# Substitutions in a minibinder against the protease Prp

The target is Prp, a ribosomal processing cysteine protease from Synergistota. The site is a mostly helical surface that mixes aliphatic side chains and threonines with other polar and charged residues.

Target sequence: MTEIRSFRRKGNICGLNVSGHTGYAEHGADIVCAAISTLVQTLETGLTEIIRIERVKSRIDEDRGSMSLFWDGPDDLRVRTLVDTVIEVLKSVEKSYPSYVKFMEVEVDENDQSSTVRS

Starting 71-residue minibinder: SARERLRRLTEEAIRAAKKAGNEPLAHALEALYYLFFEFDRYDAFLETLPPDEREQYGRLGEFFREAFYDN

Predicted structure:
Amino acid sequence: MTEIRSFRRKGNICGLNVSGHTGYAEHGADIVCAAISTLVQTLETGLTEIIRIERVKSRIDEDRGSMSLFWDGPDDLRVRTLVDTVIEVLKSVEKSYPSYVKFMEVEVDENDQSSTVRS
Amino acid sequence: SARERLRRLTEEAIRAAKKAGNEPLAHALEALYYLFFEFDRYDAFLETLPPDEREQYGRLGEFFREAFYDN
Repeated sequence: MTEIRSFRRKGNICGLNVSGHTGYAEHGADIVCAAISTLVQTLETGLTEIIRIERVKSRIDEDRGSMSLFWDGPDDLRVRTLVDTVIEVLKSVEKSYPSYVKFMEVEVDENDQSSTVRS
Repeated sequence: SARERLRRLTEEAIRAAKKAGNEPLAHALEALYYLFFEFDRYDAFLETLPPDEREQYGRLGEFFREAFYDN
């Protein structure tokens, strides 16, 4: 099961985490890995090479089978469009392979009393 | 370069989706391919799609245009 988490803060998606294993022994598992890898790379390249925002952080943890991509900056329509595009395709992968992919949205909220419990 | 690597990864993912017989996923990946690498051909790509997918990806293309051609 590959778990994809998008992180949203104040209505803007600011990060993506991909973790877990799709079970390569099953039919269709290689396409799921290929699609997700392409989509994550699309997002990173778009942010860093096309739009060229300065604060992009990526981490790959091969031992845990996870990768993270986080970005920060002012509200930018190009960033929102790129991110929403990639997220829509990731959701389509989940729709096609619900046994192999689970997409979750995580809200990062600055609420006083709930931040430690909900985050 | 990172851009050339992404082009190749996207092409490989499209081939994998088609080999698996998953045309909807192949079409999603093709849309990304045209959006990033050949946007001038995106409308022609849409005309190759079934009507329901054409509508879906047409909205996606309009969103992309507004972001990069609209101020």

All structures and binding outcomes are computed from modeled complexes, not measured. The binder meets the target mainly through helices 1, 2 and 4. Each round alters the best binder so far, called the parent sequence, so substitutions always refer to the binder.

## Round 1: L6S

According to the prediction, the L6S variant binds worse than the parent sequence. On helix 1, L6 rests against target Q41, T42 and T45, whereas the serine variant cannot be placed reliably on the target. Serine is probably too small to cover this patch, and leucine stays.

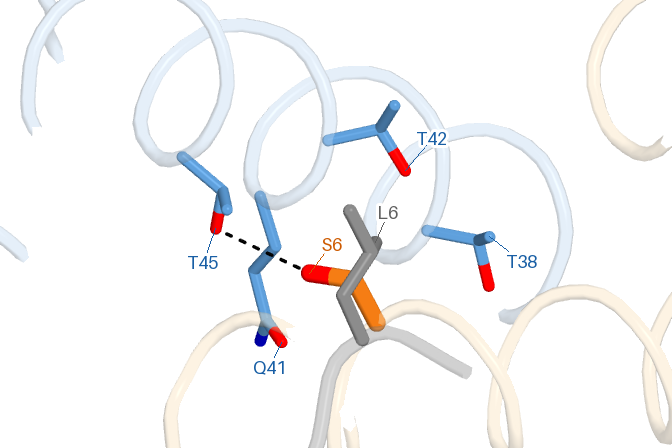
L6S beside target T38, Q41, T42 and T45, with the old side chain in gray, the new one in orange and target residues in blue. In every panel, a dashed line is a polar contact in that particular model; a bond that most other predictions lack is treated as absent in the text.

## Round 2: F36D

Against the parent sequence, F36D likely loses on predicted binding. F36, on helix 2, lies against target T42, I50 and L82. With aspartate the complex is poorly defined, plausibly because a charge is costly to bury among these largely nonpolar groups. Phenylalanine is retained.

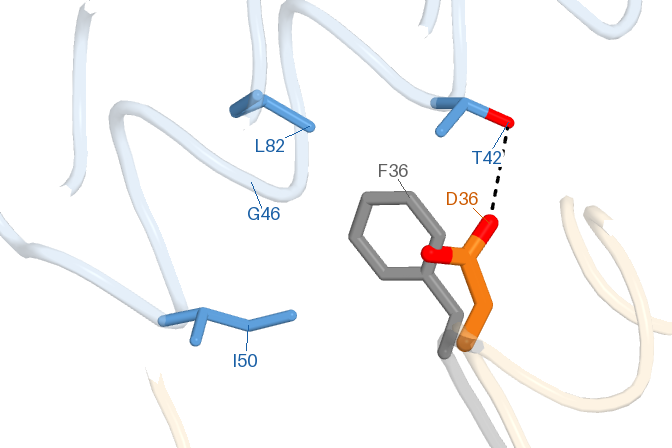
F36D with target T42, G46, I50 and L82.

## Round 3: N22A

The modeled interaction of the N22A variant gains greatly in strength over the parent sequence. N22, in the loop before helix 2, hydrogen-bonds to target Y97, while alanine only grazes target Y24, I31 and Y97. Binder P24, L25 and L29 gain contacts with target S96, V32 and T38, respectively, as binder L9 and A20 ease away from target Q41 and I31. The smaller residue may let helix 2 settle closer, outweighing the lost hydrogen bond. N22A is carried forward.

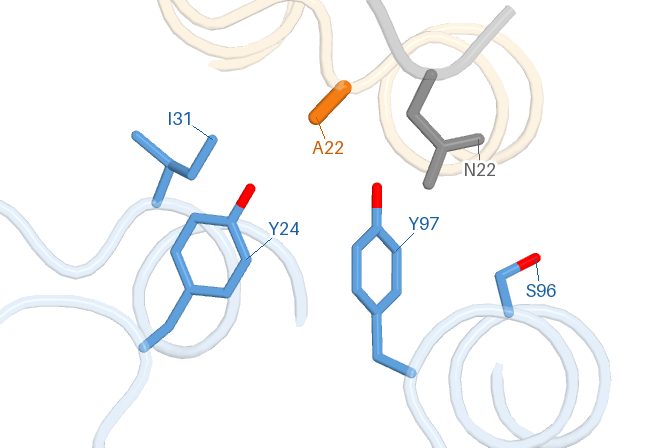
N22A with target Y24, I31, S96 and Y97.

## Round 4: F36H

Built from the new parent sequence, the F36H variant is predicted to be the weaker binder. Phenylalanine contacts target T42, G46, I50 and L82, of which histidine keeps only T42 and I50. The more polar ring seems a poorer match for this patch and is not adopted.

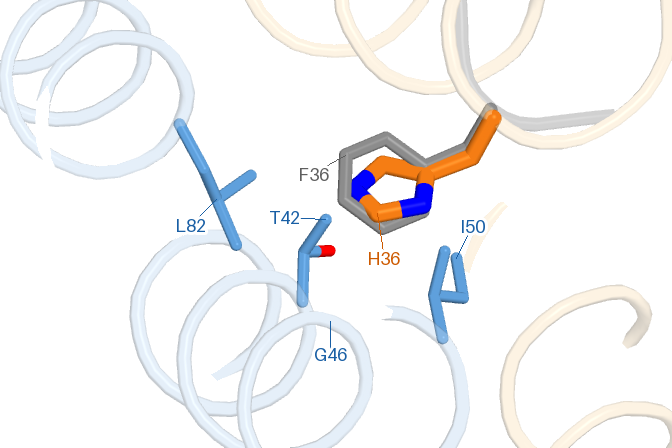
F36H with target T42, G46, I50 and L82.

## Round 5: A2Y/L29K

The A2Y/L29K variant is predicted to bind far worse than the parent sequence. A2, on helix 1, skims target E49, and L29, on helix 2, sits against target A35, T38 and L39. The variant has no dependable bound arrangement. Burial of the lysine charge is a plausible cause, but the two effects are not separated. Both substitutions are dropped.

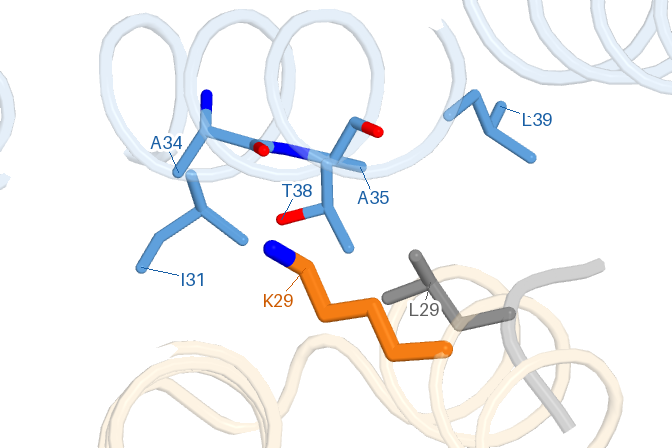
L29K with target I31, A34, A35, T38 and L39.

## Round 6: A20V

Against the parent sequence, A20V is expected to lose on binding. A20, on helix 1, lightly touches target I31, and valine makes no persistent target contact. So small a contact change explains little, although valine's lower helix propensity may contribute. Alanine stays.

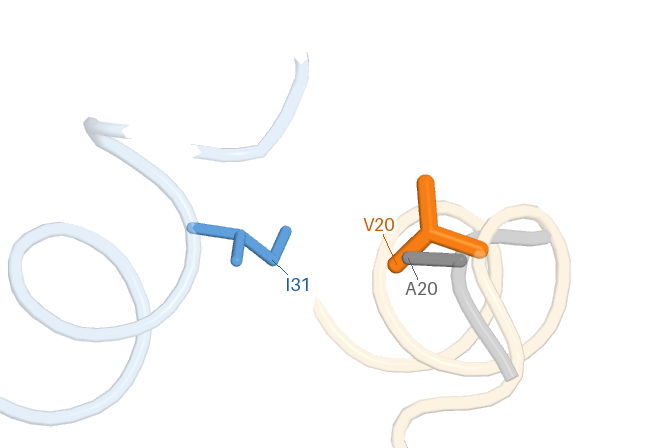
A20V with target I31.

## Round 7: A13S/F64L

The computed interaction of the A13S/F64L variant loses much strength against the parent sequence. On helix 1, serine turns a marginal contact with target T38 into a hydrogen bond. On helix 4, leucine gives up the packing of F64 against target T85 and only brushes T81. Lost aromatic packing may outweigh the new bond, though either substitution could be responsible. Neither is kept.

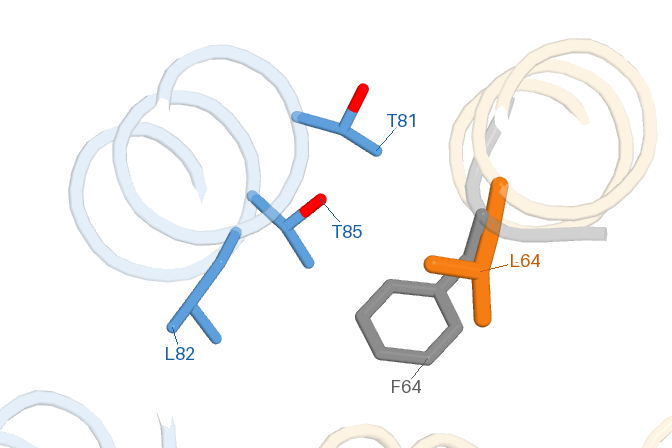
F64L with target T81, L82 and T85.

## Round 8: L6H

Seemingly, the L6H variant's predicted affinity is about the same as that of the parent sequence. Histidine keeps the contacts with target Q41 and T42, exchanges T45 for T38, and hydrogen-bonds to the side chain and backbone of T42. Unlike serine, it appears large enough to cover this polar patch. With no clear gain, leucine remains.

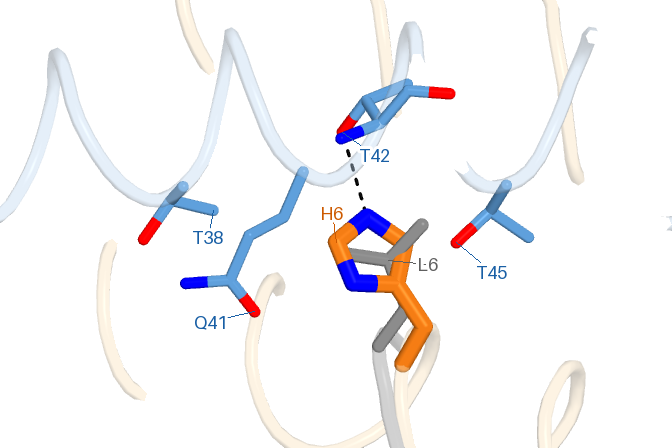
L6H with target T38, Q41, T42 and T45.

## Round 9: P24H/L25W

Derived from the parent sequence, P24H/L25W is predicted to be much the weaker binder. At the start of helix 2, P24 meets target S96, and L25 nestles among target I31, V32, A35, V93 and Y97. No reliable complex emerges for the variant. Tryptophan may overfill the pocket, or losing proline may disturb the start of the helix. The pair is discarded.

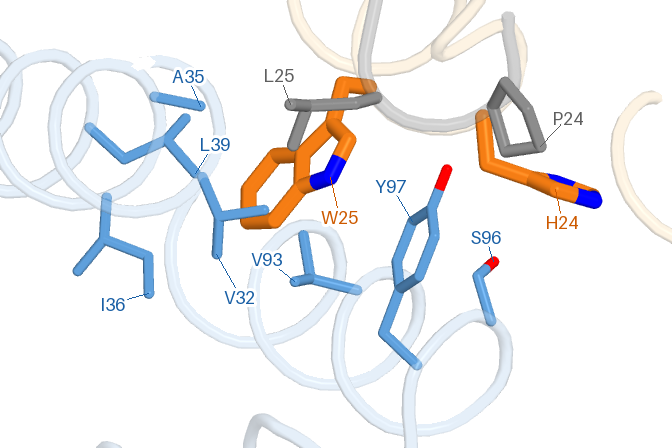
P24H/L25W with target V32, A35, I36, L39, V93, S96 and Y97.

## Round 10: A22V

According to the prediction, the A22V variant binds far worse than the parent sequence. Valine presses against target Y97, which alanine hardly reaches. Both asparagine and valine thus engage Y97 more than alanine does and fare worse, suggesting that this loop position needs a small side chain. Alanine is retained.

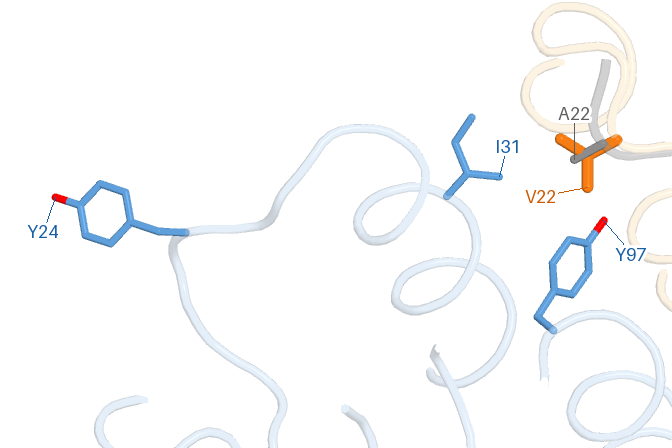
A22V with target Y24, I31 and Y97.

## Round 11: F36T

Against the parent sequence, F36T likely ties on predicted binding. Threonine loses the contacts with target G46, I50 and L82 and scarcely meets T42, but binder F64 now reaches target L82. That compensation, with threonine's compact, partly nonpolar side chain, may explain why it is tolerated where aspartate and histidine are not. F36 stays.

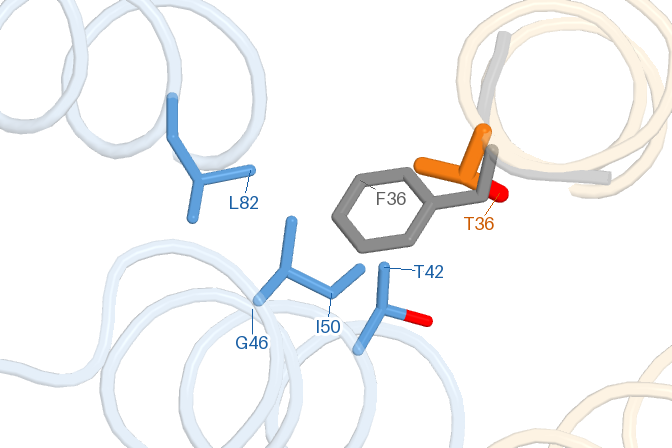
F36T with target T42, G46, I50 and L82.

## Round 12: F63Y

The modeled interaction of the F63Y variant gains strength over the parent sequence. F63, on helix 4, leans on target T81, whereas tyrosine makes only glancing contact with it. The contacts do not explain the gain, although a hydroxyl might suit a partly exposed position. F63Y is carried forward.

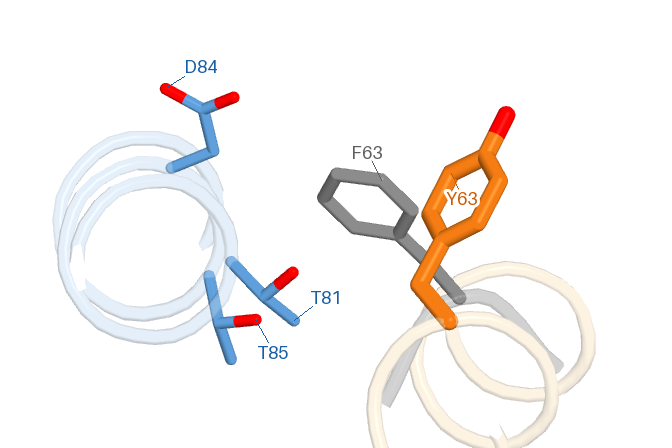
F63Y with target T81, D84 and T85.

## Round 13: Q56N/Y63L

The Q56N/Y63L variant's computed affinity appears lower than that of the parent sequence. On helix 4, Q56 faintly contacts target E88 and S92, and the shorter asparagine reaches only S92. Leucine, like tyrosine, grazes target T81, and binder F64 gains contact with target L82. These small shifts neither explain the loss nor assign it to one substitution. Both are dropped.

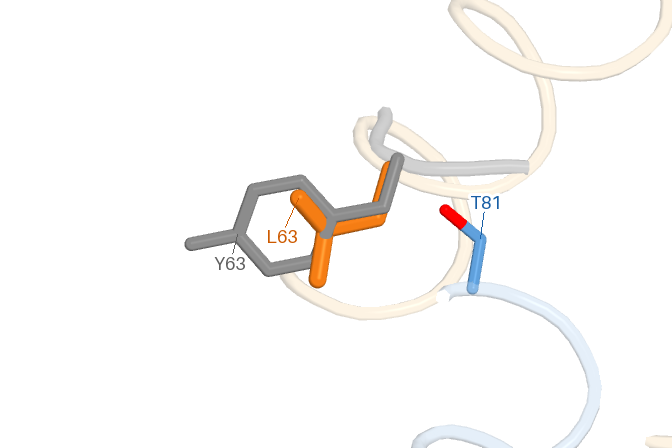
Y63L with target T81.

## Round 14: L29F

Built from the parent sequence, the L29F variant is predicted to be by far the weaker binder. Phenylalanine meets the same target residues as leucine, A35, T38 and L39, but binder L6 loses target Q41 and binder T10 loses target T38. The larger ring probably wedges helix 1 away from the surface. Leucine is kept.

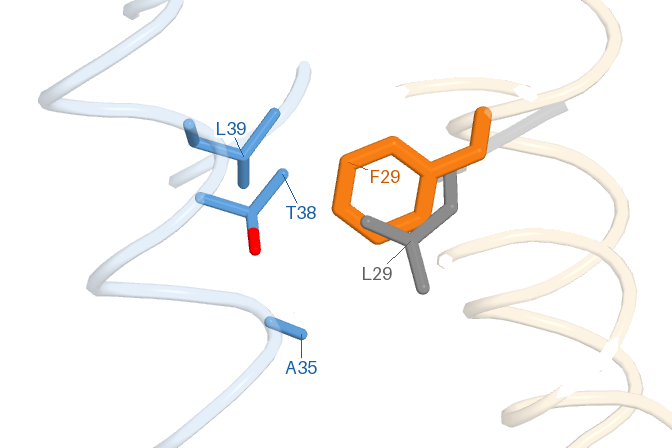
L29F with target A35, T38 and L39.

## Round 15: A2R

The prediction has the A2R variant binding better than the parent sequence. Alanine, near the start of helix 1, already lies against target E49. Arginine preserves that contact and adds a salt bridge to the same glutamate, so charge complementarity is the likely source of the gain. A2R is carried forward.

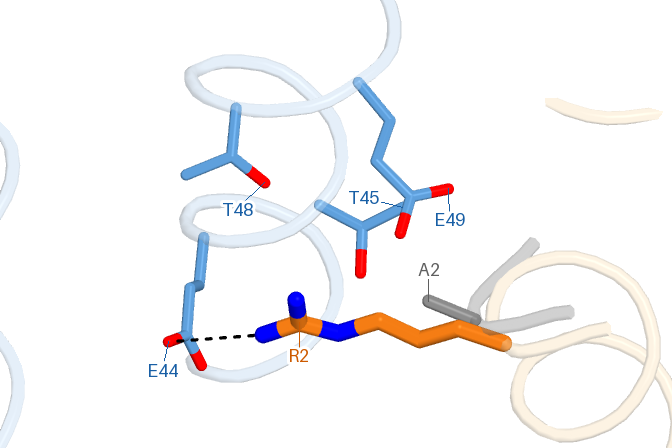
A2R with target E44, T45, T48 and E49.

## Round 16: L32M/Y63R

Against the parent sequence, L32M/Y63R likely wins on predicted binding. On helix 2, the flexible methionine keeps leucine's contacts with target L39, V86 and V89 and adds T85. R63 replaces a faint touch on target T81 with packing and a salt bridge to D84. Meanwhile, binder R2 loses its salt bridge to target E49, but contacts E44 and hydrogen-bonds to T45. Either substitution could supply the gain, and both are carried forward.

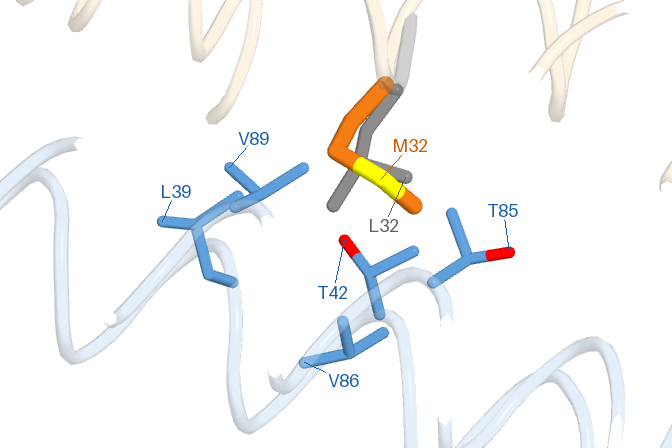
L32M with target L39, T42, T85, V86 and V89.

## Round 17: T10Y

The modeled interaction of the T10Y variant roughly keeps the strength of the parent sequence. On helix 1, tyrosine retains the contact with target T38 and extends to T42, forming a hydrogen bond. Binder M32 trades target V89 for T42, and binder R2 regains the salt bridge to target E49 while losing its E44 contact and T45 hydrogen bond. Gains and losses seem to cancel, and threonine stays.

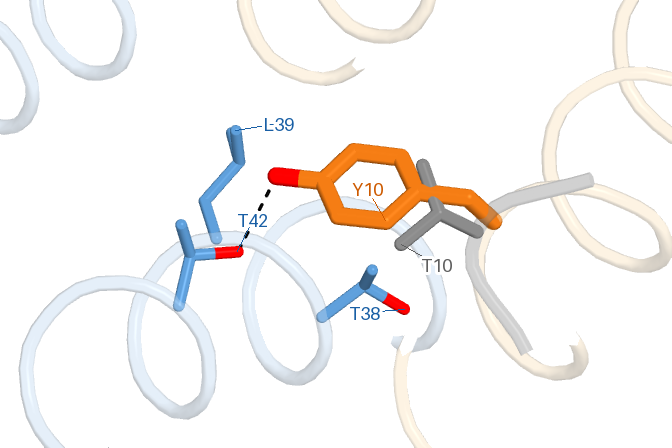
T10Y with target T38, L39 and T42.

## Round 18: L9F

Seemingly, the L9F variant's predicted affinity is about equal to that of the parent sequence. On helix 1, phenylalanine rests against target T38 and Q41, which leucine only skims. Binder R2 swaps its hydrogen bond to target T45 for a salt bridge to E49, and binder R63 loses packing against target D84. These changes may offset the added contact. L9F is not adopted.

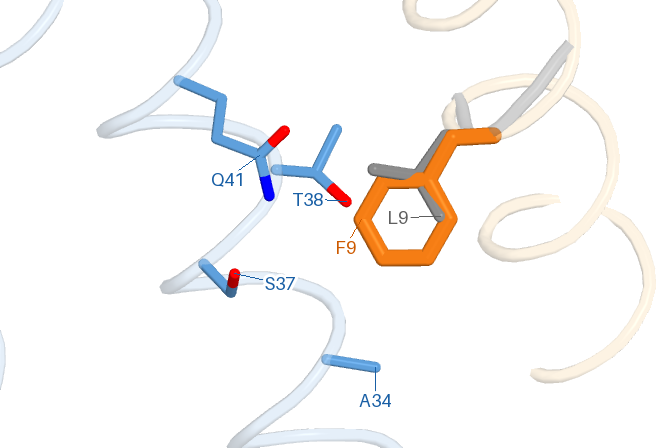
L9F with target A34, S37, T38 and Q41.

## Final design: A2R/N22A/L32M/F63R

The best design overall is the round 16 variant. It is predicted to bind far better than the starting minibinder, and its interface is modeled with confidence.

Final sequence: SRRERLRRLTEEAIRAAKKAGAEPLAHALEAMYYLFFEFDRYDAFLETLPPDEREQYGRLGERFREAFYDN

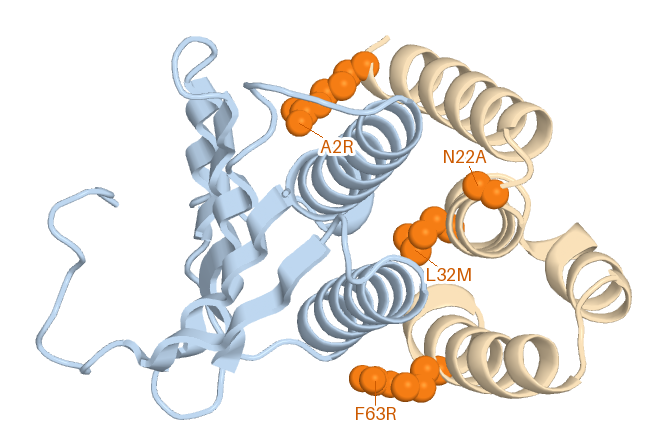
The final complex, with the target in pale blue, the binder in pale orange and the side chains changed by A2R/N22A/L32M/F63R as orange spheres.

## What this target wants from a binder

The predictions favor a closely fitted nonpolar core on helix 2. Binder L25 sits among target I31, V32, A35, V93 and Y97, binder L29 against target A35, T38 and L39, and binder M32 against target L39, T85, V86 and V89. Position 36 accepts phenylalanine or threonine. On one flank, binder L60, F64, A67 and F68 cover the target helix from L77 to E88. On the other, helix 1 is more permissive, accepting leucine or histidine at position 6, leucine or phenylalanine at 9, and threonine or tyrosine at 10.

The models also favor a small alanine at binder position 22 and arginines facing the acidic edges of the site. In the final complex, binder R2 pairs with target E44 and binder R63 with target D84, although the benefit of R63 is not separated from that of M32.

The predictions argue against larger side chains at binder positions 22 and 29, serine at 6, valine at 20, and aspartate or histidine at 36. A2Y/L29K, A13S/F64L, P24H/L25W and Q56N/Y63L are disfavored as pairs. An added hydrogen bond or contact does not by itself raise predicted affinity, which appears to depend more on how well the helices sit on the target together.